A helical minibinder against the RNase VapC

We begin with a 94-residue minibinder that lays two helices against a mostly helical face of its target, the RNase VapC from Poribacteria bacterium. No binding experiments were done, so every structure and outcome here is a computed prediction.

The target: MTDRSVVFDASVSAKWVIEEASSDAAHVLLNECIENDVEITVPPLWGYELDSIVRFRVSRGAMSDEDAASAYAFIDGMPLTVRQIGGVRRRARAIAAQANQRRVYDSIYAAHAEAEGCVLWTADRAYYRAVSGFLTHVHYLGESGTQ

The starting design: DKERFRHFIRQQFEVFILLAIKLLKKILKIMKKIKDDDDDDDDDEDEEKYEEELEELIEKLLKAIEFIFLFIEMFKKKEEEEEEEEEDEEEEED

Modelled complex:
């Protein structure tokens, strides 16, 4: 990673606090950013999404209240920059429309990364496939072992 | 399962240890710059920028330390739960 900035959406960030497939790879990416002084930048949506993901797992009994407290502390301590950039919502609507998305949320991250002039990492394979034909700054974190 | 959970928790711990080390190195580097620049009274703006950066870095370091302590406390509770489960299993086998 030689870029000055990077964006991680909630699907990648959740892997830091919930043990899932590719959690090892997500931690490797995070450690690389810290080691190389790469700025992690996110829209305000990021924190709300992460809190909701953790709360949902608690409500389903998939995570204890104690483990959730640890996850929230991790989220609160992350070395990232929350930034609200003008025009991102408008651009996200356009991206979502072009990719035939039902919701704008994933495209807010793509528009944020575009405005920052950096890459977006996502672990959402369906979203990645929907935008990779016309967005070159979106990278997929996940197993590509379908070969 | 307990081993994968411990591995995952260790990864989270290692993130904040790495972060704390990087922040300490940055703080020390800025402190050295302030010490080296004290002989130049014309750079009050630079000194003020260094002080603001230092305050931000210290705050980030304190947050990382808070997580490290929370992690240690959580690990202690998991060890206590594990010891209780082992005692219960031994009683059932009797």
């Amino acid at each position: 990673m030689t870029d000055r900035s990077v964006v991680f959406d909630a699907s990648v960030s959740a892997k830091w606090v919930i043990e899932e497939a590719s959690s090892d790879a997500a931690h490797v990416l995070l450690n690389e950013c810290i080691e190389n002084d790469v700025e992690i930048t996110v829209p305000p949506l990021w924190g709300y999404e992460l809190d909701s993901i953790v709360r949902f797992r608690v409500s389903r009994g998939a995570m204890s209240d104690e483990d959730a407290a640890s996850a929230y502390a991790f989220i609160d301590g992350m070395p990232l920059t929350v930034r609200q950039i003008g025009g991102v919502r408008r651009r996200a609507r356009a991206i979502a429309a072009q990719a035939n998305q039902r919701r704008v949320y994933d495209s807010i991250y793509a528009a944020h990364a575009e405005a920052e002039g950096c890459v977006l990492w996502t672990a959402d394979r369906a979203y990645y496939r929907a935008v990779s034909g016309f967005l070159t700054h979106v990278h997929y974190l996940g197993e590509s072992g379908t070969q | 399962d307990k081993e994968r959970f411990r591995h995952f928790i260790r990864q989270q711990f290692e993130v904040f240890i790495l972060l704390a080390i990087k922040l300490l190195k940055k703080i020390l580097k800025i402190m050295k710059k302030i010490k080296d620049d004290d002989d130049d009274d014309d750079d009050d703006e630079d000194e003020e920028k260094y002080e603001e950066e230092l305050e931000e870095l210290i705050e980030k370091l304190l947050k990382a330390i808070e997580f490290i302590f929370l992690f240690i406390e959580m690990f202690k509770k998991k060890e206590e739960e594990e010891e209780e489960e082992e005692e219960d299993e031994e009683e059932e086998e009797d």

The binder's first helix makes most of the contacts, running from the target's Trp16 and Asp24, past its Leu30 and Phe74, to its Ile34 and Asp37. The second helix lies beside target residues 66 to 74. Mutations are always in the binder, and each variant is compared with the parent sequence, the best design up to that point.

We start with Q12N/K26R. The binder's Gln12 hydrogen-bonds to the backbone of target Trp16 and rests against target Phe74, while its Lys26 forms a salt bridge with target Asp37. Predicted binding is sharply reduced, and no reliable pose emerges. Arginine keeps the positive charge, so suspicion falls on asparagine, one carbon shorter than glutamine and perhaps unable to reach the backbone.

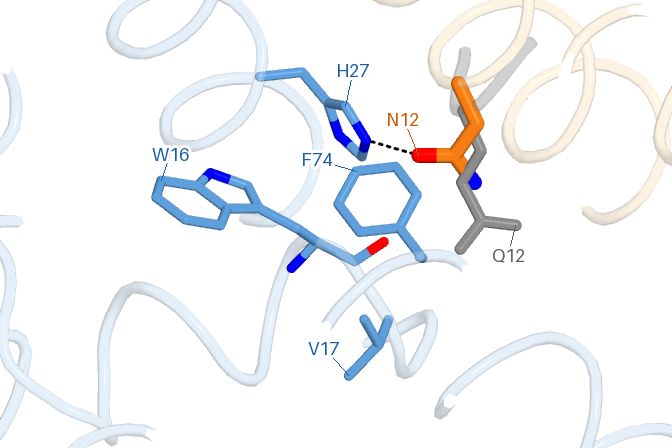
Q12N is shown near target Trp16 and Phe74, with the old side chain gray, the new one orange and target residues blue. These views use one predicted model apiece and draw its polar contacts as dashes; the text goes by what most predictions agree on, which may be fewer bonds.

Q12R/L19I/K63R/M74S changes Gln12 again, along with binder Leu19, Lys63 and Met74, which touch target Pro79, Asp76 (faintly) and Ser70, respectively. This set is expected to reduce affinity. The binder's placement is again uncertain; arginine may fit poorly where glutamine sat, but any of the four mutations could contribute.

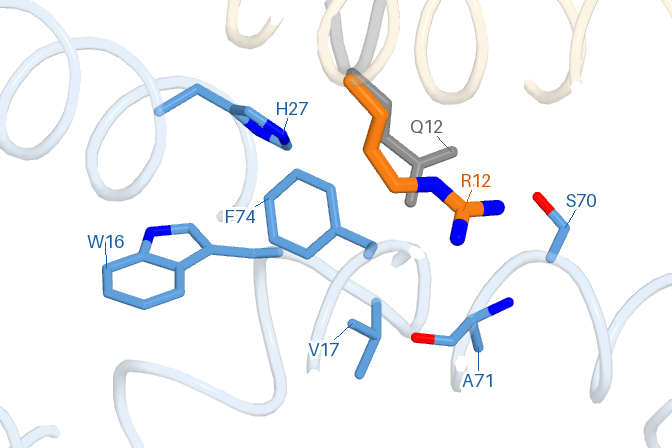
Q12R is shown with target Trp16, Ser70 and Phe74.

Next is F5Q/F8L/Q11K/K22R. Binder Phe5 has no steady partner, whereas Phe8 spreads across target residues 16 to 19, Ser23 and His27. Binder Gln11 meets target Asp24 and His27, and Lys22 meets target Ile34, Glu35 and Asp37. Predicted binding is improved, and this becomes the parent sequence. Gln5 now reaches target Asp67, but Leu8 keeps only target Val17 and Ile18, Lys11 only His27, and Arg22 only Ile34. Fewer contacts hardly explain a gain, though leucine may fit more easily and lysine may suit the acidic surroundings.

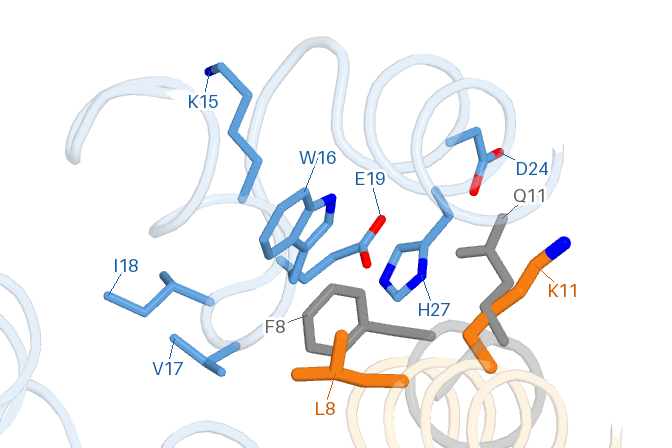
F8L and Q11K are shown with target Val17, Ile18, Asp24 and His27.

In Q5M/I9E/F16H, the binder residues replaced are Gln5, against target Asp67; Ile9, grazing target Ser70; and Phe16, lying on target Phe74 and Gly77. The combination is predicted to be very harmful. Met5 and His16 retain the old contacts, but Glu9 brings a negative charge near target Asp67. That repulsion, or a more polar ring on a nonpolar patch, could be responsible.

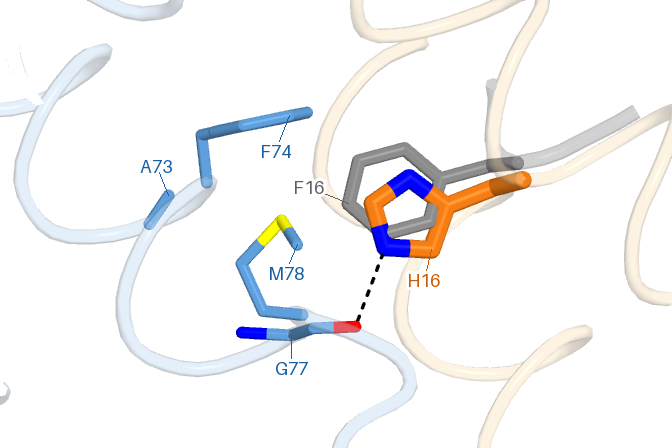
F16H is shown beside target Phe74 and Gly77.

K11R/F16S/F67Y/K78L also replaces Phe16. It alters binder Lys11, against target His27; Phe67, over target Ala73, Asp76 and Gly77; and Lys78, loosely near target Glu66 and Asp67. We expect a large drop in affinity. Arg11 gains a salt bridge to target Asp24, but Ser16 and Leu78 have no lasting contacts, and Tyr67 keeps only target Gly77. Lost nonpolar packing probably outweighs the new bridge.

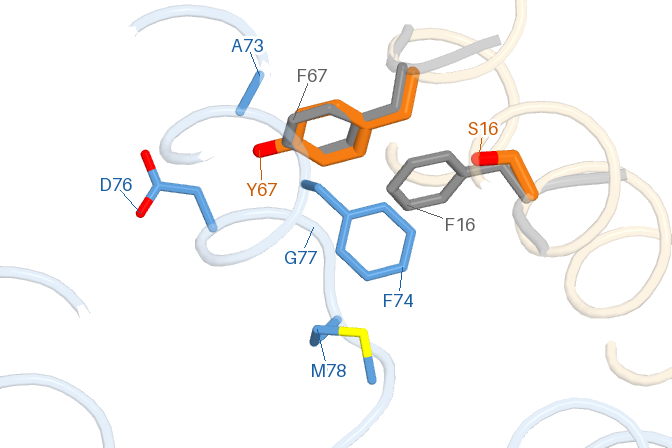
F67Y and F16S are shown with target Ala73, Phe74, Asp76 and Gly77.

F16L/K26N/K77H puts an aliphatic residue in place of the Phe16 ring and swaps two binder lysines, which pair with target Asp37 and Glu66. Predicted binding is reduced. Leu16 makes no steady contact, Asn26 offers target Asp37 only a hydrogen bond, and His77 just brushes target Glu66. Hydrophobicity alone may not suffice at position 16, though the lost salt bridges could also matter.

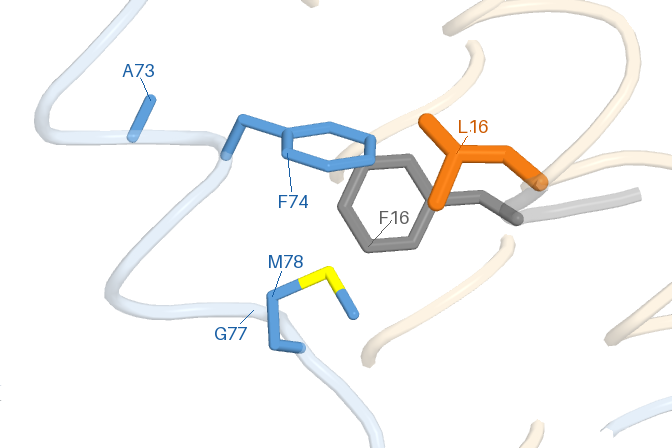
F16L is shown beside target Phe74 and Gly77.

With F16A/L70I/F71Y, we change Phe16 together with binder Leu70, which skims target Ala73, and Phe71, which sits on target Ala73 and Phe74. These mutations are predicted to be harmful. Ile70 settles against target Ala73, but Ala16 loses touch and Tyr71 makes only glancing contacts. The likely cost is weaker aromatic packing around the target's Phe74.

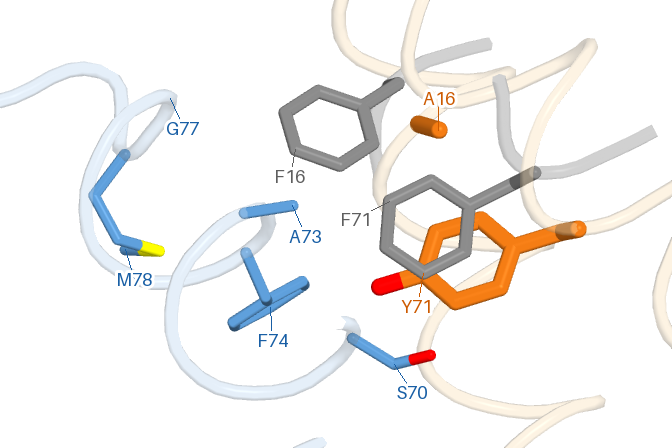
F71Y and F16A are shown with target Ser70, Ala73, Phe74 and Gly77.

Now consider D38E/F67D. Binder Asp38 has no regular contact, while Phe67 covers target Ala73, Asp76 and Gly77. Predicted binding is essentially unchanged, so the parent sequence stays. Glu38 remains free, and the binder's new Asp67 only grazes target Gly77. Despite its contacts, this ring appears dispensable.

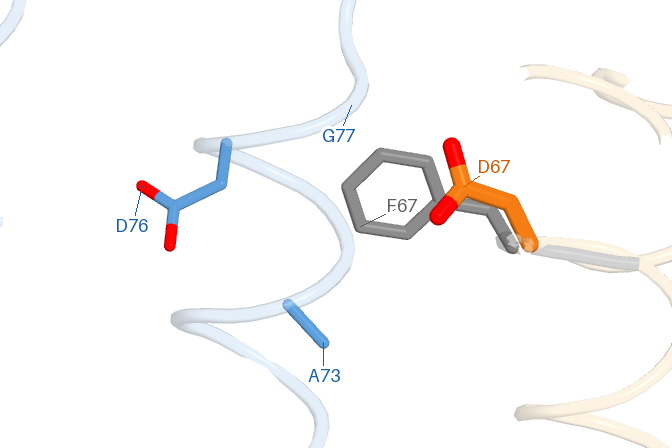
F67D is shown near target Ala73, Asp76 and Gly77.

R4K/L18V/L62K involves binder Arg4, against target Glu19; Leu18, against target Asn31, Ile34 and Glu35; and Leu62, with no stable partner. The variant is expected to enhance affinity, and all three mutations are carried forward. Lys4 keeps its contact and Lys62 makes none. Val18 gives up target Asn31, while binder Leu19 now reaches target Ile34. The smaller valine may let the helix seat better, although its effect is not isolated.

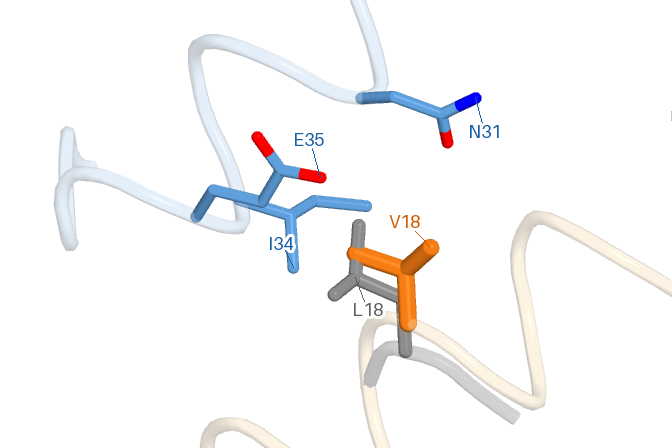
L18V is shown with target Asn31, Ile34 and Glu35.

K4V/L8N/Q12K/V15N runs along the first helix. Binder Lys4 touches target Glu19, Leu8 touches target Val17 and Ile18, Gln12 holds the target backbone, and Val15 rests on target Leu30 and Phe74. Predicted binding is greatly reduced. No dependable pose is found, plausibly because two nonpolar contacts turn polar just as the glutamine is removed.

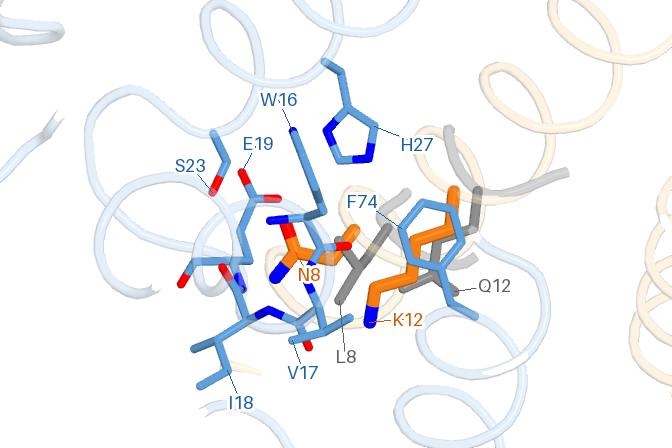
Q12K and L8N are shown near target Trp16, Val17, Ile18 and Phe74, with the variant overlaid on the earlier design's pose.

Q12E/V18L gives the binder an acid shaped like Gln12 and restores leucine where Val18 meets target Ile34 and Glu35. The pair is predicted to be very harmful. Leu18 regains target Asn31. Glu12 still touches target Phe74 but loses the bond to target Trp16, and binder His7 loses its bond to target Asp24. Glutamate cannot donate a hydrogen bond as an amide can, which suggests that shape alone is insufficient here.

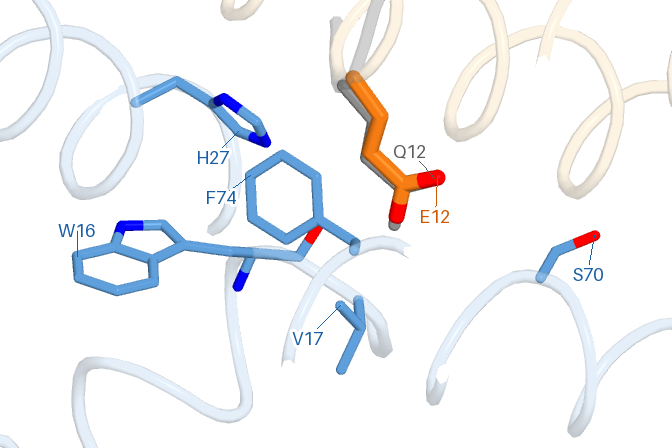
Q12E is shown with target Trp16 and Phe74.

In K11A/L19M/R22K, binder Lys11 starts against target His27, Leu19 against target Ile34 and Pro79, and Arg22 against target Ile34. Expected affinity falls steeply. Ala11 still touches target His27, Met19 keeps only Pro79, and Lys22 actually gains contacts with target Glu35 and Asp37. These shifts do not readily explain the drop; losing a positive charge near target Glu19 and Asp24 is one possibility.

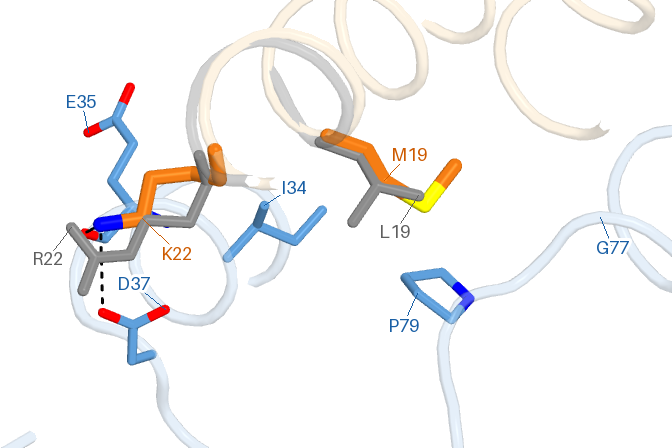
R22K and L19M are shown with target Ile34, Glu35, Asp37 and Pro79.

K4G/L19R removes the binder side chain touching target Glu19 and replaces the leucine on target Ile34 and Pro79. This is predicted to be harmless, with no real gain, and the parent sequence stands. Gly4 makes little contact, but Arg19 keeps both partners, presumably using its long hydrocarbon stem much as leucine would.

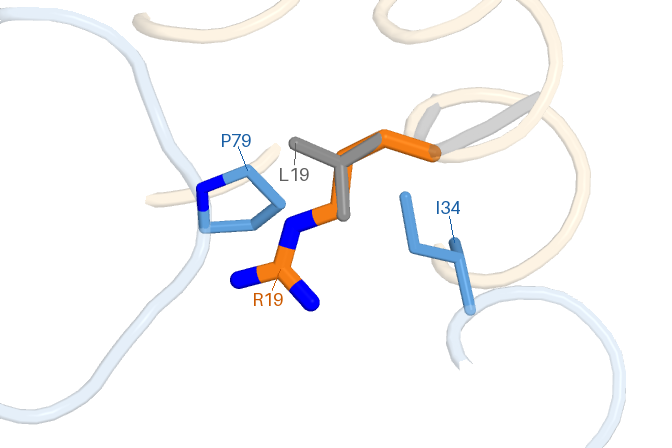
L19R is shown with target Ile34 and Pro79.

L8F/L70I returns phenylalanine to the spot where binder Leu8 meets target Val17 and Ile18, and changes Leu70, at the edge of target Ala73. Here predicted binding is reduced. Ile70 stays marginal. Phe8 adds target Trp16 and Glu19, and binder Lys11 pairs with target Asp24, yet binder Lys4 and His7 lose their partners. The larger ring may displace this end of the helix.

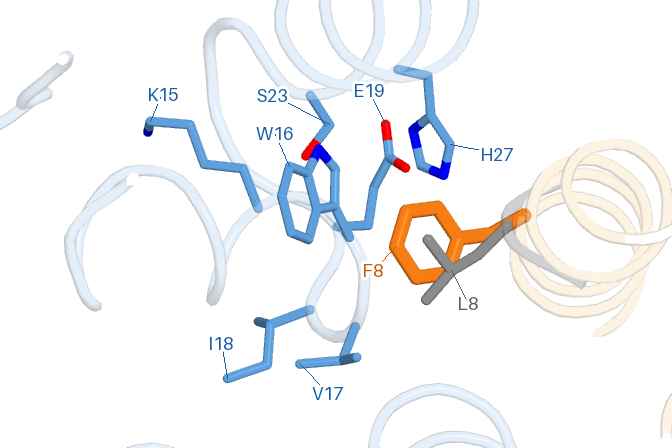
L8F is shown with target Trp16, Val17, Ile18 and Glu19.

Q5H/Q12V replaces two binder glutamines, one against target Asp67 and the other bonded to target Trp16. The change is expected to reduce affinity severely, and the binder cannot be placed with confidence. Valine has no side-chain hydrogen bond to offer, consistent with a need for glutamine's reach and amide together.

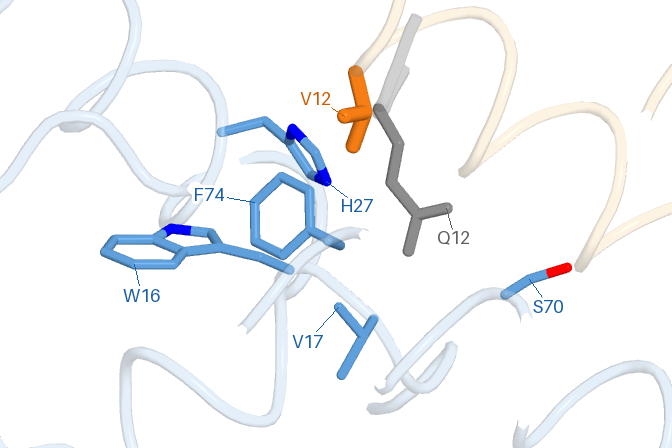
Q12V is shown near target Trp16 and Phe74.

E14K/M74F changes binder Glu14, which has no consistent contact, and binder Met74, which touches target Ser70. The pair is predicted to be helpful and becomes the parent sequence. The binder's new Phe74 spans target Ala69, Ser70 and Ala73, while Lys14 only brushes target Asn31. Binder Lys11 gains salt bridges to target Glu19 and Asp24. Both a ring lying over small residues and a charge reversal near an acidic surface could contribute.

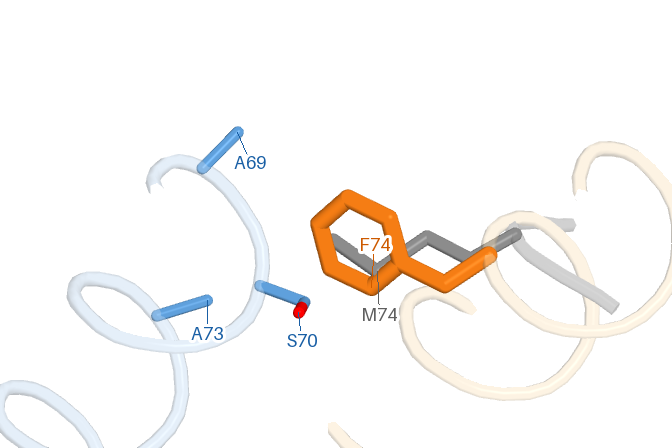
M74F is shown with target Ala69, Ser70 and Ala73.

That variant is the best overall. It carries R4K/F5Q/F8L/Q11K/E14K/L18V/K22R/L62K/M74F, has a confidently modelled interface, and is predicted to bind far better than the starting design.

The final design: DKEKQRHLIRKQFKVFIVLAIRLLKKILKIMKKIKDDDDDDDDDEDEEKYEEELEELIEKLKKAIEFIFLFIEFFKKKEEEEEEEEEDEEEEED

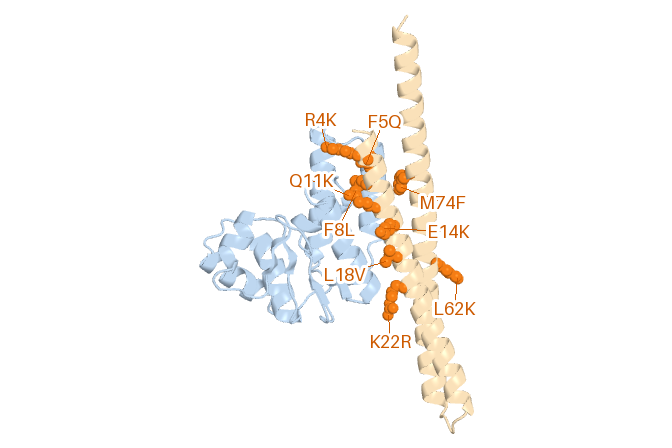
The whole complex shows the target in pale blue, the binder in pale orange and the changed side chains as orange spheres.

So what does this target want? Since mutations always came in groups, the answer rests on patterns. The predictions most consistently favor binder Gln12, bonding to the backbone of target Trp16, and binder Phe16, against target Phe74 and Gly77. Every variant replacing either fared worse. Around them, they favor modest aliphatic residues at binder positions 8, 15 and 18, and aromatic rings at 71 and 74.

They also favor positive side chains facing the target's acids: binder Lys11 for Glu19 and Asp24, and binder Arg22 and Lys26 for Asp37. Binder positions 4 and 67 look tolerant, and 19 accepts leucine or arginine. The predictions argue against extra bulk at 8 and 18, an acid at 9 near target Asp67, and any contact gained at the expense of the binder's Gln12 or Phe16.